Q: Let's work through a 94-residue, three-helix minibinder against a DUF4890 domain-containing protein from unclassified Sphingobacterium. The sequences come first.
Target: MMVRLKQVITTICLIWFACFVAQGQSRQERFEAIEKQKSAYITKQLKLTPAEAQRFFPLYNQYTKEIMDVKSQKNKRAADAGNSPRSNNFRGGQDIIEYDAKEVEIKKKYRGKFAEVLDQTRASRFFAIEQEFIKLLYKELDSRNKND
Starting binder: DDDVEEVYEAMWDLLEEVFDSASSSSSSSSSDDAAYFARKLDDMDKRAEEIIAAKAGDGDADSLADAVELEDRFYFMYNIVNDLVDQVEDDSDD

This is the structural model for those sequences.
């Protein structure tokens, strides 16, 4: 809806279009393209130098693994709680809040680690940049689904 | 390797289900969809763990390296699909 989003969306769509032009691209290649695109987006938006990228991305990979562990435990708990009569994703609301709190703790920890290799401002911006990427990816994939 | 391709195909199919669900805006567009996708992601986590463990158990260095690589790629895939599910659920709550 914002004018700035139109310009960014156009850039992302052109990159995604180039990545998906080849017919018969395997599912592995599609996910690898998304991974490369996310890394490139982070590098561009944070204006990482090559030296900063070498220090940042190992930390980012560790962060991603810790976040995945919490997300998978949350989804496993939600799957096991399917016999709750009130809500399928509700099982003693404190348990779900505990997983959300773990995510926040991990984000706070890695904000500190990112600030050590970048600076405070870019360390904080990283989390917004991640959300921006997901929204742009969602919009691109949704547009391709409509054209199918 | 066919087992590895199976994981990638299943994860991509799940990703497509996310967008099919969002565009249809049919029946249950609330917590039922959230529980469904949580179960599907958990099923894929279990299946991926089986395949990764089998590759690691083959015992040679190339198979172990492939298992580590698949695990790293699966973590990325899982996070992407989960974040997209969360994005769709946020939109449907509006």
């Amino acid at each position: 809806m914002m004018v700035r989003l139109k310009q960014v969306i156009t850039t992302i769509c052109l990159i995604w279009f180039a990545c998906f032009v080849a017919q018969g691209q395997s599912r592995q290649e599609r996910f690898e393209a998304i991974e490369k695109q996310k890394s490139a987006y982070i590098t561009k938006q944070l204006k990482l130098t090559p030296a900063e990228a070498q220090r940042f991305f190992p930390l980012y990979n560790q962060y991603t693994k810790e976040i995945m562990d919490v997300k998978s435990q949350k989804n496993k708990r939600a799957a096991d709680a399917g016999n709750s009569p009130r809500s399928n994703n509700f099982r003693g609301g404190q348990d779900i809040i505990e997983y959300d709190a773990k995510e926040v703790e991990i984000k706070k920890k890695y904000r500190g680690k990112f600030a050590e290799v970048l600076d405070q401002t870019r360390a904080s911006r990283f989390f917004a940049i991640e959300q921006e990427f997901i929204k742009l990816l969602y919009k691109e994939l949704d547009s391709r689904n409509k054209n199918d | 390797d066919d087992d590895v391709e199976e994981v990638y195909e299943a994860m991509w199919d799940l990703l497509e289900e996310v967008f099919d669900s969002a565009s249809s805006s049919s029946s249950s567009s609330s917590s039922d969809d959230a529980a469904y996708f949580a179960r599907k992601l958990d099923d894929m986590d279990k299946r991926a763990e089986e395949i990764i463990a089998a590759k690691a158990g083959d015992g040679d260095a190339d198979s172990l390296a492939d298992a580590v690589e698949l695990e790293d790629r699966f973590y990325f895939m899982y996070n992407i699909v989960n974040d997209l599910v969360d994005q769709v659920e946020d939109d449907s709550d509006d």
How does the starting design sit?

A: All three of its helices touch the target, mostly on helical surfaces. On helix 1, Y8, E9, M11 and W12 lie along the target's R27 to I34, while L15 and F19 reach L141 and its neighbours. Helix 2 contributes lighter contacts, from A38, R39 and D42 to the target's N75, K76 and A79. Helix 3 is the busiest: F74, Y75, Y78 and N79 meet the target's M68, R73 and D72 form salt bridges with its E35 and K65, and F76, I80, L84, Q87 and V88 cover a stretch from its I34 to Y138. Everything here is computed, not measured: both the complexes and the verdicts on binding come from structure prediction, so real binding remains unknown.

Q: Start with helix 2 and helix 3. What's A38V/R73Y/F76R likely to do to binding?

A: Likely diminish it, and by a large margin in the prediction. V38 still rests on the target's N75. Y73 gives up the arginine's salt bridge with the target's E35 and lies against its Q28 and E32 instead. F76 covered the target's I34 and E35, but R76 keeps only E35. Elsewhere, L15 loses L141 and I80 loses L137. A plausible reason is that a charged side chain at 76 is a poor match for greasy I34, though the three mutations can't be separated. The starting design remains the incumbent.

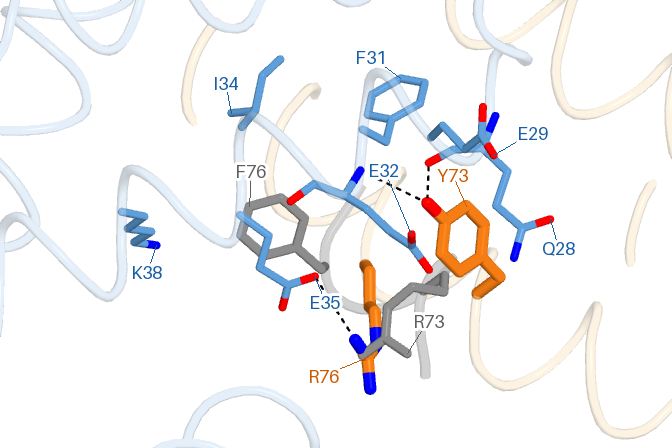
Close-up of F76R and R73Y, with the old side chains in gray, the new ones in orange and target residues including I34, E35, Q28 and E32 in blue. The close-ups each come from a single predicted structure, whose polar contacts are dashed; the description keeps to bonds found in a majority of the models.

Q: Does A22L/F74R/Q87K, one mutation on helix 1 and two on helix 3, reduce binding to the target?

A: Yes, it is predicted to reduce it, plainly. L22 gains a contact with the target's Y138, which A22 only grazed, and K87 stays on Y138 as Q87 did. The loss is at 74, where the phenylalanine sat on the target's M68 and the arginine hardly meets it. R73 picks up a salt bridge with the target's E32, yet the variant still falls short. Swapping an aromatic for a charge beside methionine may be the cost, but the mutations came together. The incumbent is unchanged.

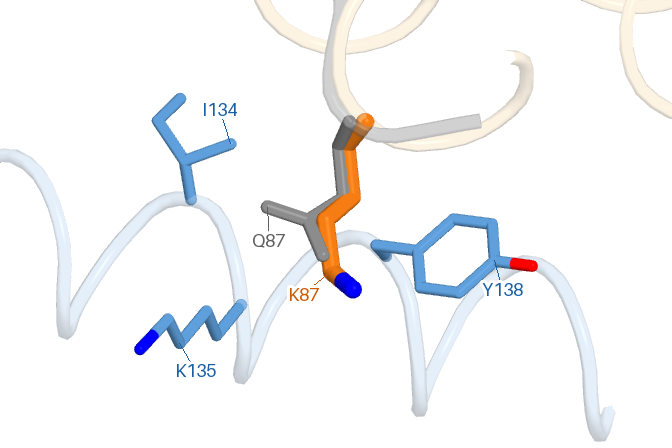
Close-up of Q87K beside the target's I134, K135 and Y138.

Q: Classify the effect of F19V/A35L/N82S, one mutation per helix, on binding to the target as increased, decreased or unchanged.

A: Increased, by prediction. V19 is smaller than F19 but keeps the target's Y138, L141 and D142, losing only N145, which the neighbouring D20 now hydrogen-bonds. L35 lightly grazes the target's A78, where A35 had no steady contact. S82 gives up N82's hydrogen bond to the target's N75 and most of its contact with K71. W12 also gains L141, and A22 gains Y138. The contacts don't show which mutation matters most. All three are carried forward in the new incumbent.

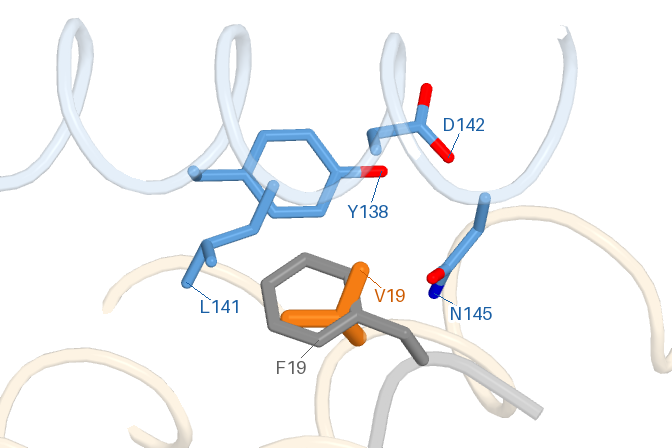
Close-up of F19V with the target's Y138, L141, D142 and N145.

Q: Would the W12V/R39L/N79F variant be preferred over the incumbent for engaging the target?

A: No, the incumbent is predicted to bind far better. In it, W12 on helix 1 spans the target's R27, R30, F31, I34 and L141. R39 on helix 2 hydrogen-bonds through its side chain to the backbone of the target's G82, and N79 on helix 3 does the same to the backbone of T64. The variant's placement on the target is too uncertain to read new contacts from. Valine is much smaller than tryptophan and could hardly cover so broad a patch, but blame can't be divided among the three. The incumbent stays.

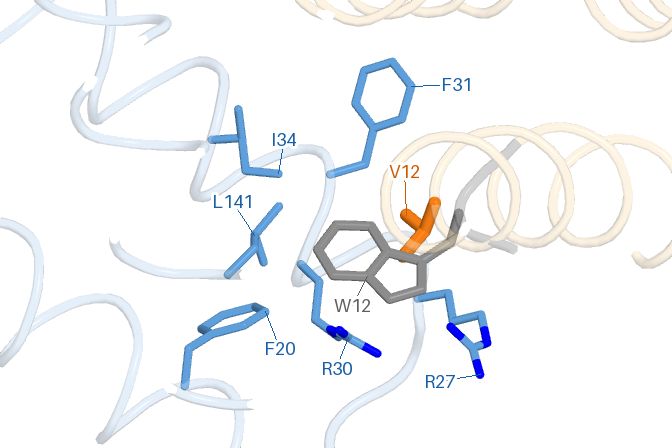
Close-up of W12V, with target residues including R27, R30, F31, I34 and L141.

Q: If you have time, could you tell me whether R39K/S92R is expected to give the target a stronger partner than the incumbent?

A: No, an equivalent one, as far as the prediction can tell. K39 on helix 2 drops R39's hydrogen bond to the backbone of the target's G82 and lies against A79 instead. Position 92, near the end of helix 3, has no steady target contact as serine or arginine. V19 also loses Y138. Lysine keeps the positive charge at 39, which may be enough there. Neither mutation is carried forward.

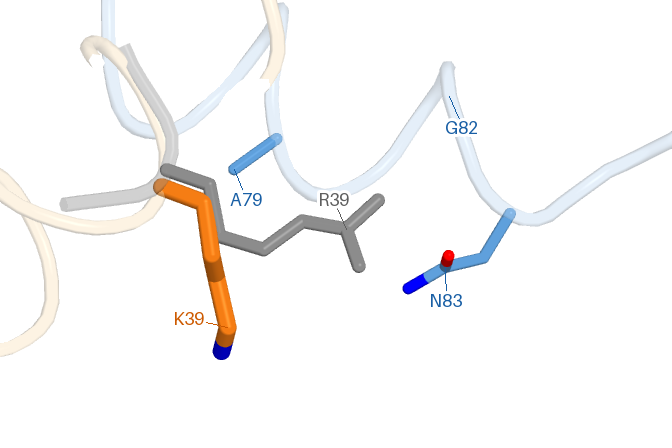
Close-up of R39K with the target's A79, G82 and N83.

Q: I only have budget for variants expected to improve binding. Does R39K/D60S qualify?

A: It doesn't; predicted binding is flat. K39 makes the same exchange as before, trading the hydrogen bond to the target's G82 backbone for contact with A79. D60 sits in the loop between helices 2 and 3, away from the target, and S60 is equally remote. With a different partner mutation, R39K is again tolerated. The incumbent stands.

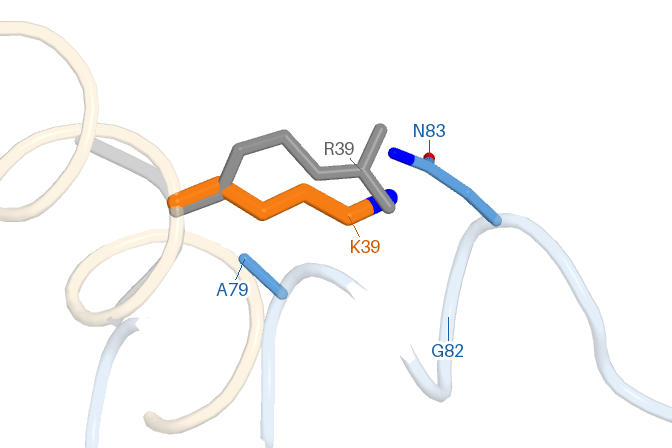
Close-up of R39K, showing the target's A79, G82 and N83.

Q: Two helix 3 positions now: what's Y75V/Q87Y likely to do to binding?

A: Likely enhance it, according to the prediction. V75 keeps Y75's contacts with the target's K65 and M68 and adds T64, despite being smaller. Y87 keeps Q87's contacts with the target's I134 and K135 and adds Y138. Nearby, S82 gains a hydrogen bond and D86 a salt bridge, both to the target's K71. The larger, aromatic side chain at 87 may help by covering more surface, but the pair was not split. Both mutations join F19V, A35L and N82S in the new incumbent.

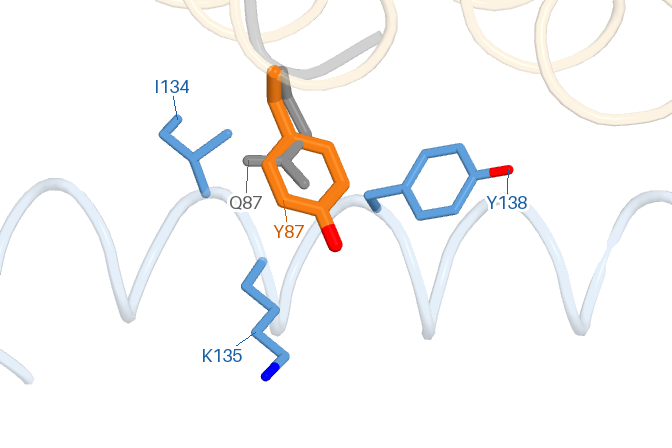
Close-up of Q87Y beside the target's I134, K135 and Y138.

Q: Does S31P/D91K reduce binding to the target?

A: No, predicted binding holds. Position 31, at the start of helix 2, has no steady target contact with either residue. On helix 3, D91 had none, whereas K91 rests on the target's Y138. R39 also regains a hydrogen bond to the backbone of the target's G82. These extra contacts bring no predicted gain, and the contacts alone don't say why. The incumbent is kept.

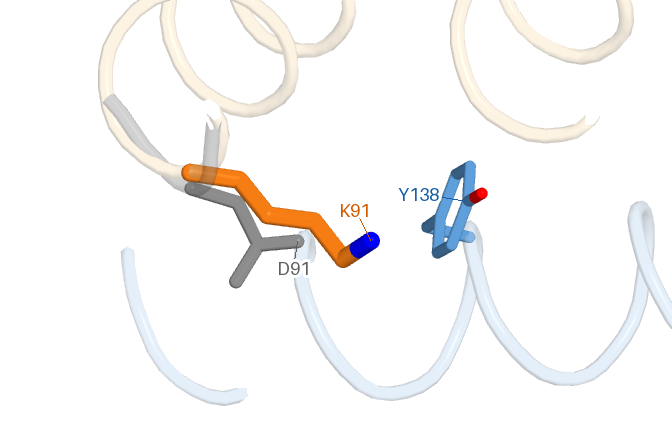
Close-up of D91K and the target's Y138.

Q: Classify the effect of E5Q/S31P on binding to the target as increased, decreased or unchanged.

A: Unchanged, in the prediction. E5, early in helix 1, had no steady target contact; Q5 hydrogen-bonds the target's Q28. P31 remains clear of the target, as S31 was. One added polar contact at the edge may simply be worth little. Neither mutation is adopted.

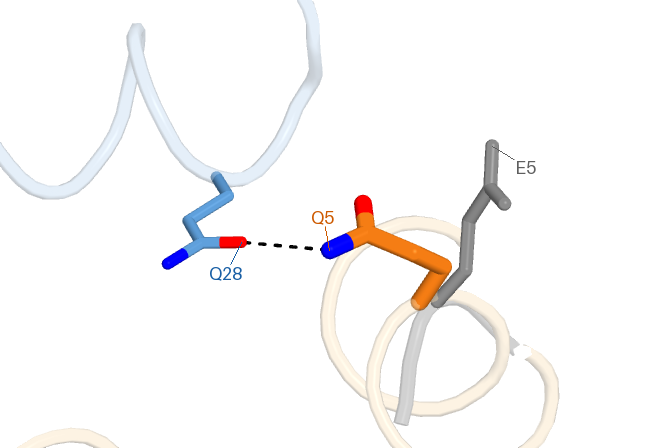
Close-up of E5Q and the target's Q28.

Q: Would the L15M/A22G variant, with both mutations on helix 1, be preferred over the incumbent for engaging the target?

A: No; neither is predicted to bind better. M15 keeps both of L15's contacts, the target's F31 and L141. G22 has almost no side chain and only skims the target's Y138, which A22 touched more fully. Methionine is greasy like leucine and similar in size, which probably explains why 15 accepts it. The incumbent stays put.

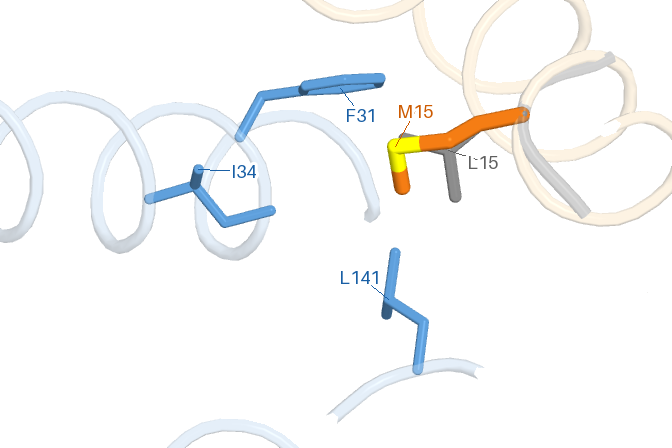
Close-up of L15M with the target's F31, I34 and L141.

Q: Could you also tell me whether L15R/F74M is expected to give the target a stronger partner than the incumbent?

A: No, a plainly weaker one, by prediction. R15 holds on to the target's L141 but loses F31. On helix 3, M74 only skims the target's M68, where F74 sat firmly. Both changes thin the greasy contact, and a charge at 15 is an unlikely match for F31 and L141. How much each mutation costs is unresolved. The incumbent is retained.

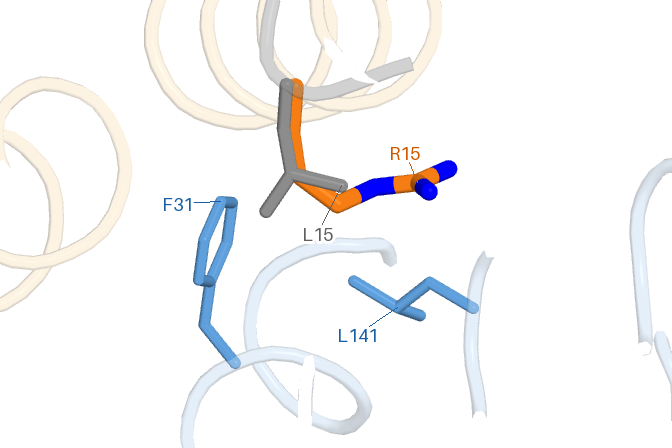
Close-up of L15R with the target's F31 and L141.

Q: With the budget still reserved for expected improvements, does L15M/E89V qualify?

A: It doesn't; predicted binding is flat. M15 again covers the target's F31 and L141, as L15 does. Position 89, late in helix 3, has no steady target contact as glutamate or valine, so removing its charge changes nothing visible at the interface. The incumbent is the same.

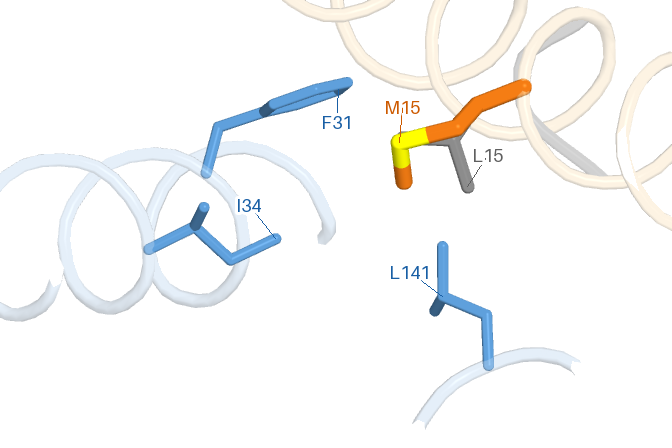
Close-up of L15M, showing the target's F31, I34 and L141.

Q: Add a helix 2 mutation to that pair: what's L15M/A34D/E89V likely to do to binding?

A: Likely nothing, in the prediction. M15 repeats L15's contacts with the target's F31 and L141. D34 and V89 have no steady target contact, and neither did A34 and E89. A new negative charge at 34 seems harmless, presumably because it sits clear of the target. Nothing is carried forward.

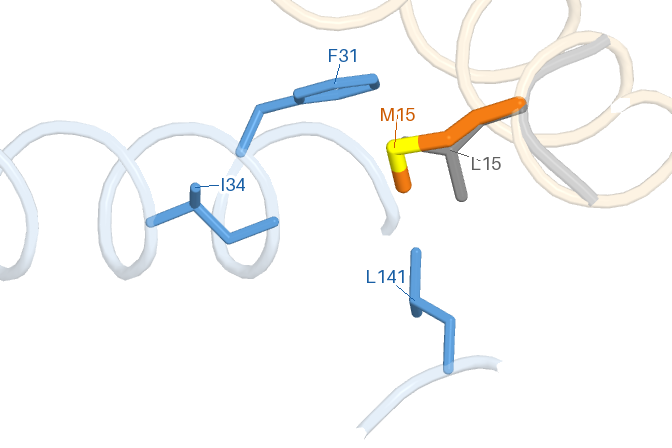
Close-up of L15M alongside the target's F31, I34 and L141.

Q: Does D45Y/I80L reduce binding to the target?

A: No, predicted binding holds. On helix 2, D45 only grazed the target's M68 and S72, while Y45 settles on S72. On helix 3, I80 touches the target's L137, and L80 touches F31 and I34 as well. D13 gains a salt bridge with the target's R27, and L41 gains N75. That is a longer list of contacts without a better prediction, and the list doesn't explain why. The incumbent remains.

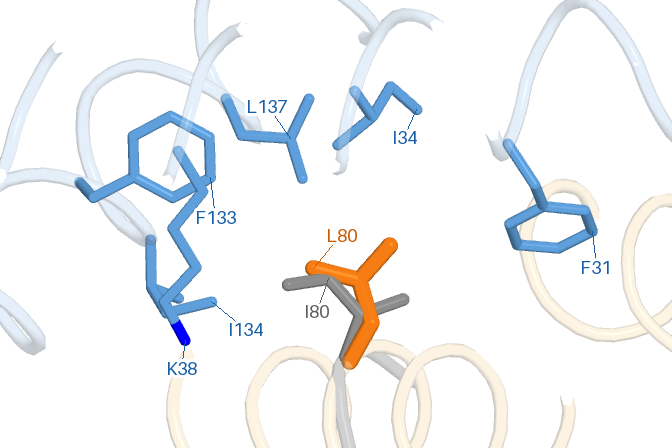
Close-up of I80L, with target residues including F31, I34 and L137.

Q: Classify the effect of E9D/A34D on binding to the target as increased, decreased or unchanged.

A: Unchanged, by prediction. E9 on helix 1 lies against the target's R27, and D9 does too. The shorter side chain keeps its negative charge, a sensible match for arginine. D34 on helix 2 is again out of steady contact, like A34. The incumbent carries on.

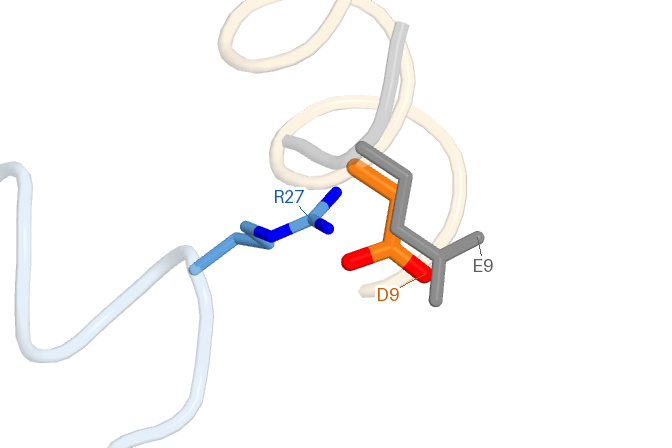
Close-up of E9D and the target's R27.

Q: Would the R73D/Y87V variant, changed twice on helix 3, be preferred over the incumbent for engaging the target?

A: No; neither is predicted to bind better. R73 forms a salt bridge with the target's E35, whereas D73 places a negative charge near both E32 and E35. V87 keeps the target's I134 and Y138 but loses K135. W12 loses L141 and S82 its hydrogen bond to K71, while E69 gains one to Q28. Like charges should repel, so a flat result is surprising, and the contacts don't settle it. The incumbent is unchanged.

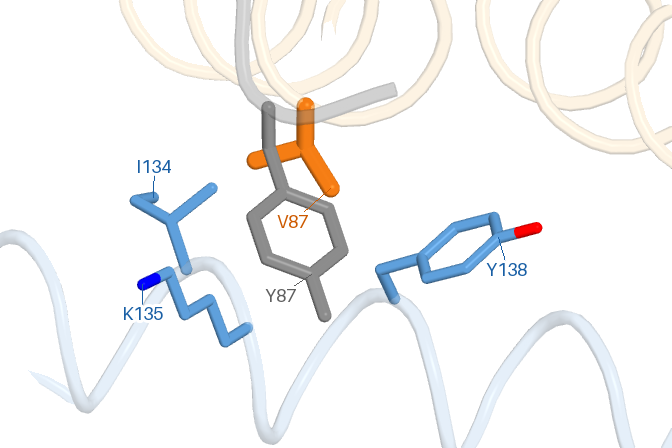
Close-up of Y87V with the target's I134, K135 and Y138.

Q: Is D86S/V88I, also on helix 3, expected to give the target a stronger partner than the incumbent?

A: No, an equivalent one in the prediction. D86 has a salt bridge with the target's K71; S86 has no steady contact, and S82 loses its hydrogen bond to the same lysine. I88 stays on the target's Y138, as V88 did. D83 also pairs with K71 in the incumbent, so D86 may be partly redundant. Neither mutation is kept.

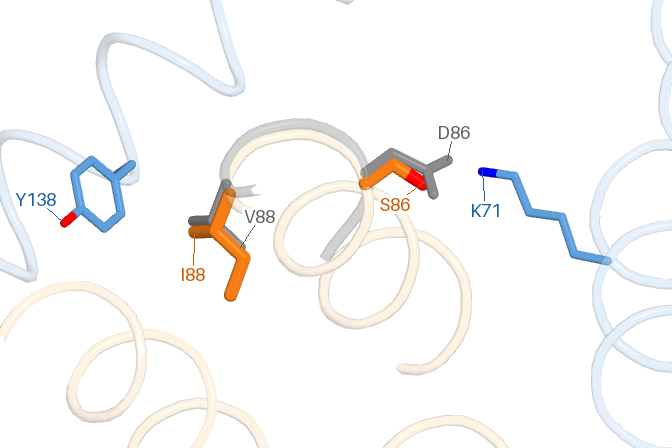
Close-up of V88I and D86S with the target's K71 and Y138.

Q: On that same budget for expected improvements, does R73D/V75I qualify?

A: It doesn't; predicted binding is flat. I75 makes the same contacts as V75, with the target's T64, K65 and M68, as fits two similar greasy side chains. D73 again swaps the salt bridge with the target's E35 for negative charges nearby. D72 loses its salt bridge with K65, and E69 gains a hydrogen bond to Q28. The incumbent holds.

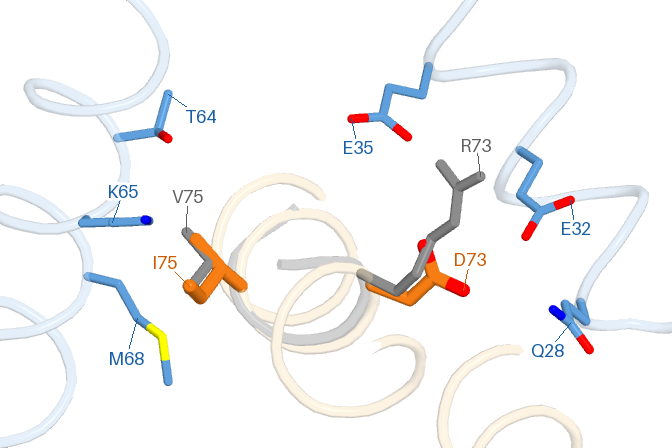
Close-up of V75I and R73D, with target residues including E32, E35, T64, K65 and M68.

Q: Which design comes out on top, then?

A: The incumbent from Y75V/Q87Y, which is predicted to bind better than the starting design. It carries five mutations: F19V, A35L, Y75V, N82S and Q87Y.
Final binder: DDDVEEVYEAMWDLLEEVVDSASSSSSSSSSDDALYFARKLDDMDKRAEEIIAAKAGDGDADSLADAVELEDRFVFMYNIVSDLVDYVEDDSDD

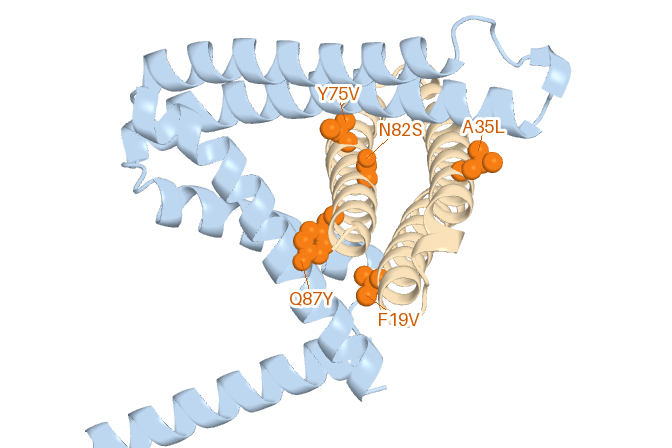
The whole final complex, with the target in pale blue, the binder in pale orange and the side chains that differ from the start as orange spheres.

Q: What does this target want from a binder?

A: The predictions favor a greasy core. On helix 1, W12 spans the target's R27 to I34 and L141, and the variant that shrank it fared far worse, though two other mutations came with it. Position 15 wants an uncharged, greasy side chain: methionine replaces leucine freely in three variants, while arginine appears only in a weaker one. At 19, valine suffices.

On helix 3, keep F74 on the target's M68; both variants that replaced it were predicted weaker, always alongside other changes. Keep F76 on I34 too, with the same caution. Valine or isoleucine suits 75, isoleucine or leucine suits 80, and 87 accepts tyrosine or valine against I134 and Y138.

Charge matters less than the contacts suggest. Acidic residues suit the target's R27, K65 and K71, yet D86 can go without predicted loss. R73 pairs with E35, but aspartate there is tolerated twice. At 39, lysine stands in for arginine; leucine was seen only in a far weaker variant, with W12V and N79F.

What to avoid is charge pushed into the greasy core, at 15, 74 or 76. Don't expect much from decorating the rim, either: new contacts from positions 5, 45 and 91 brought no predicted gain.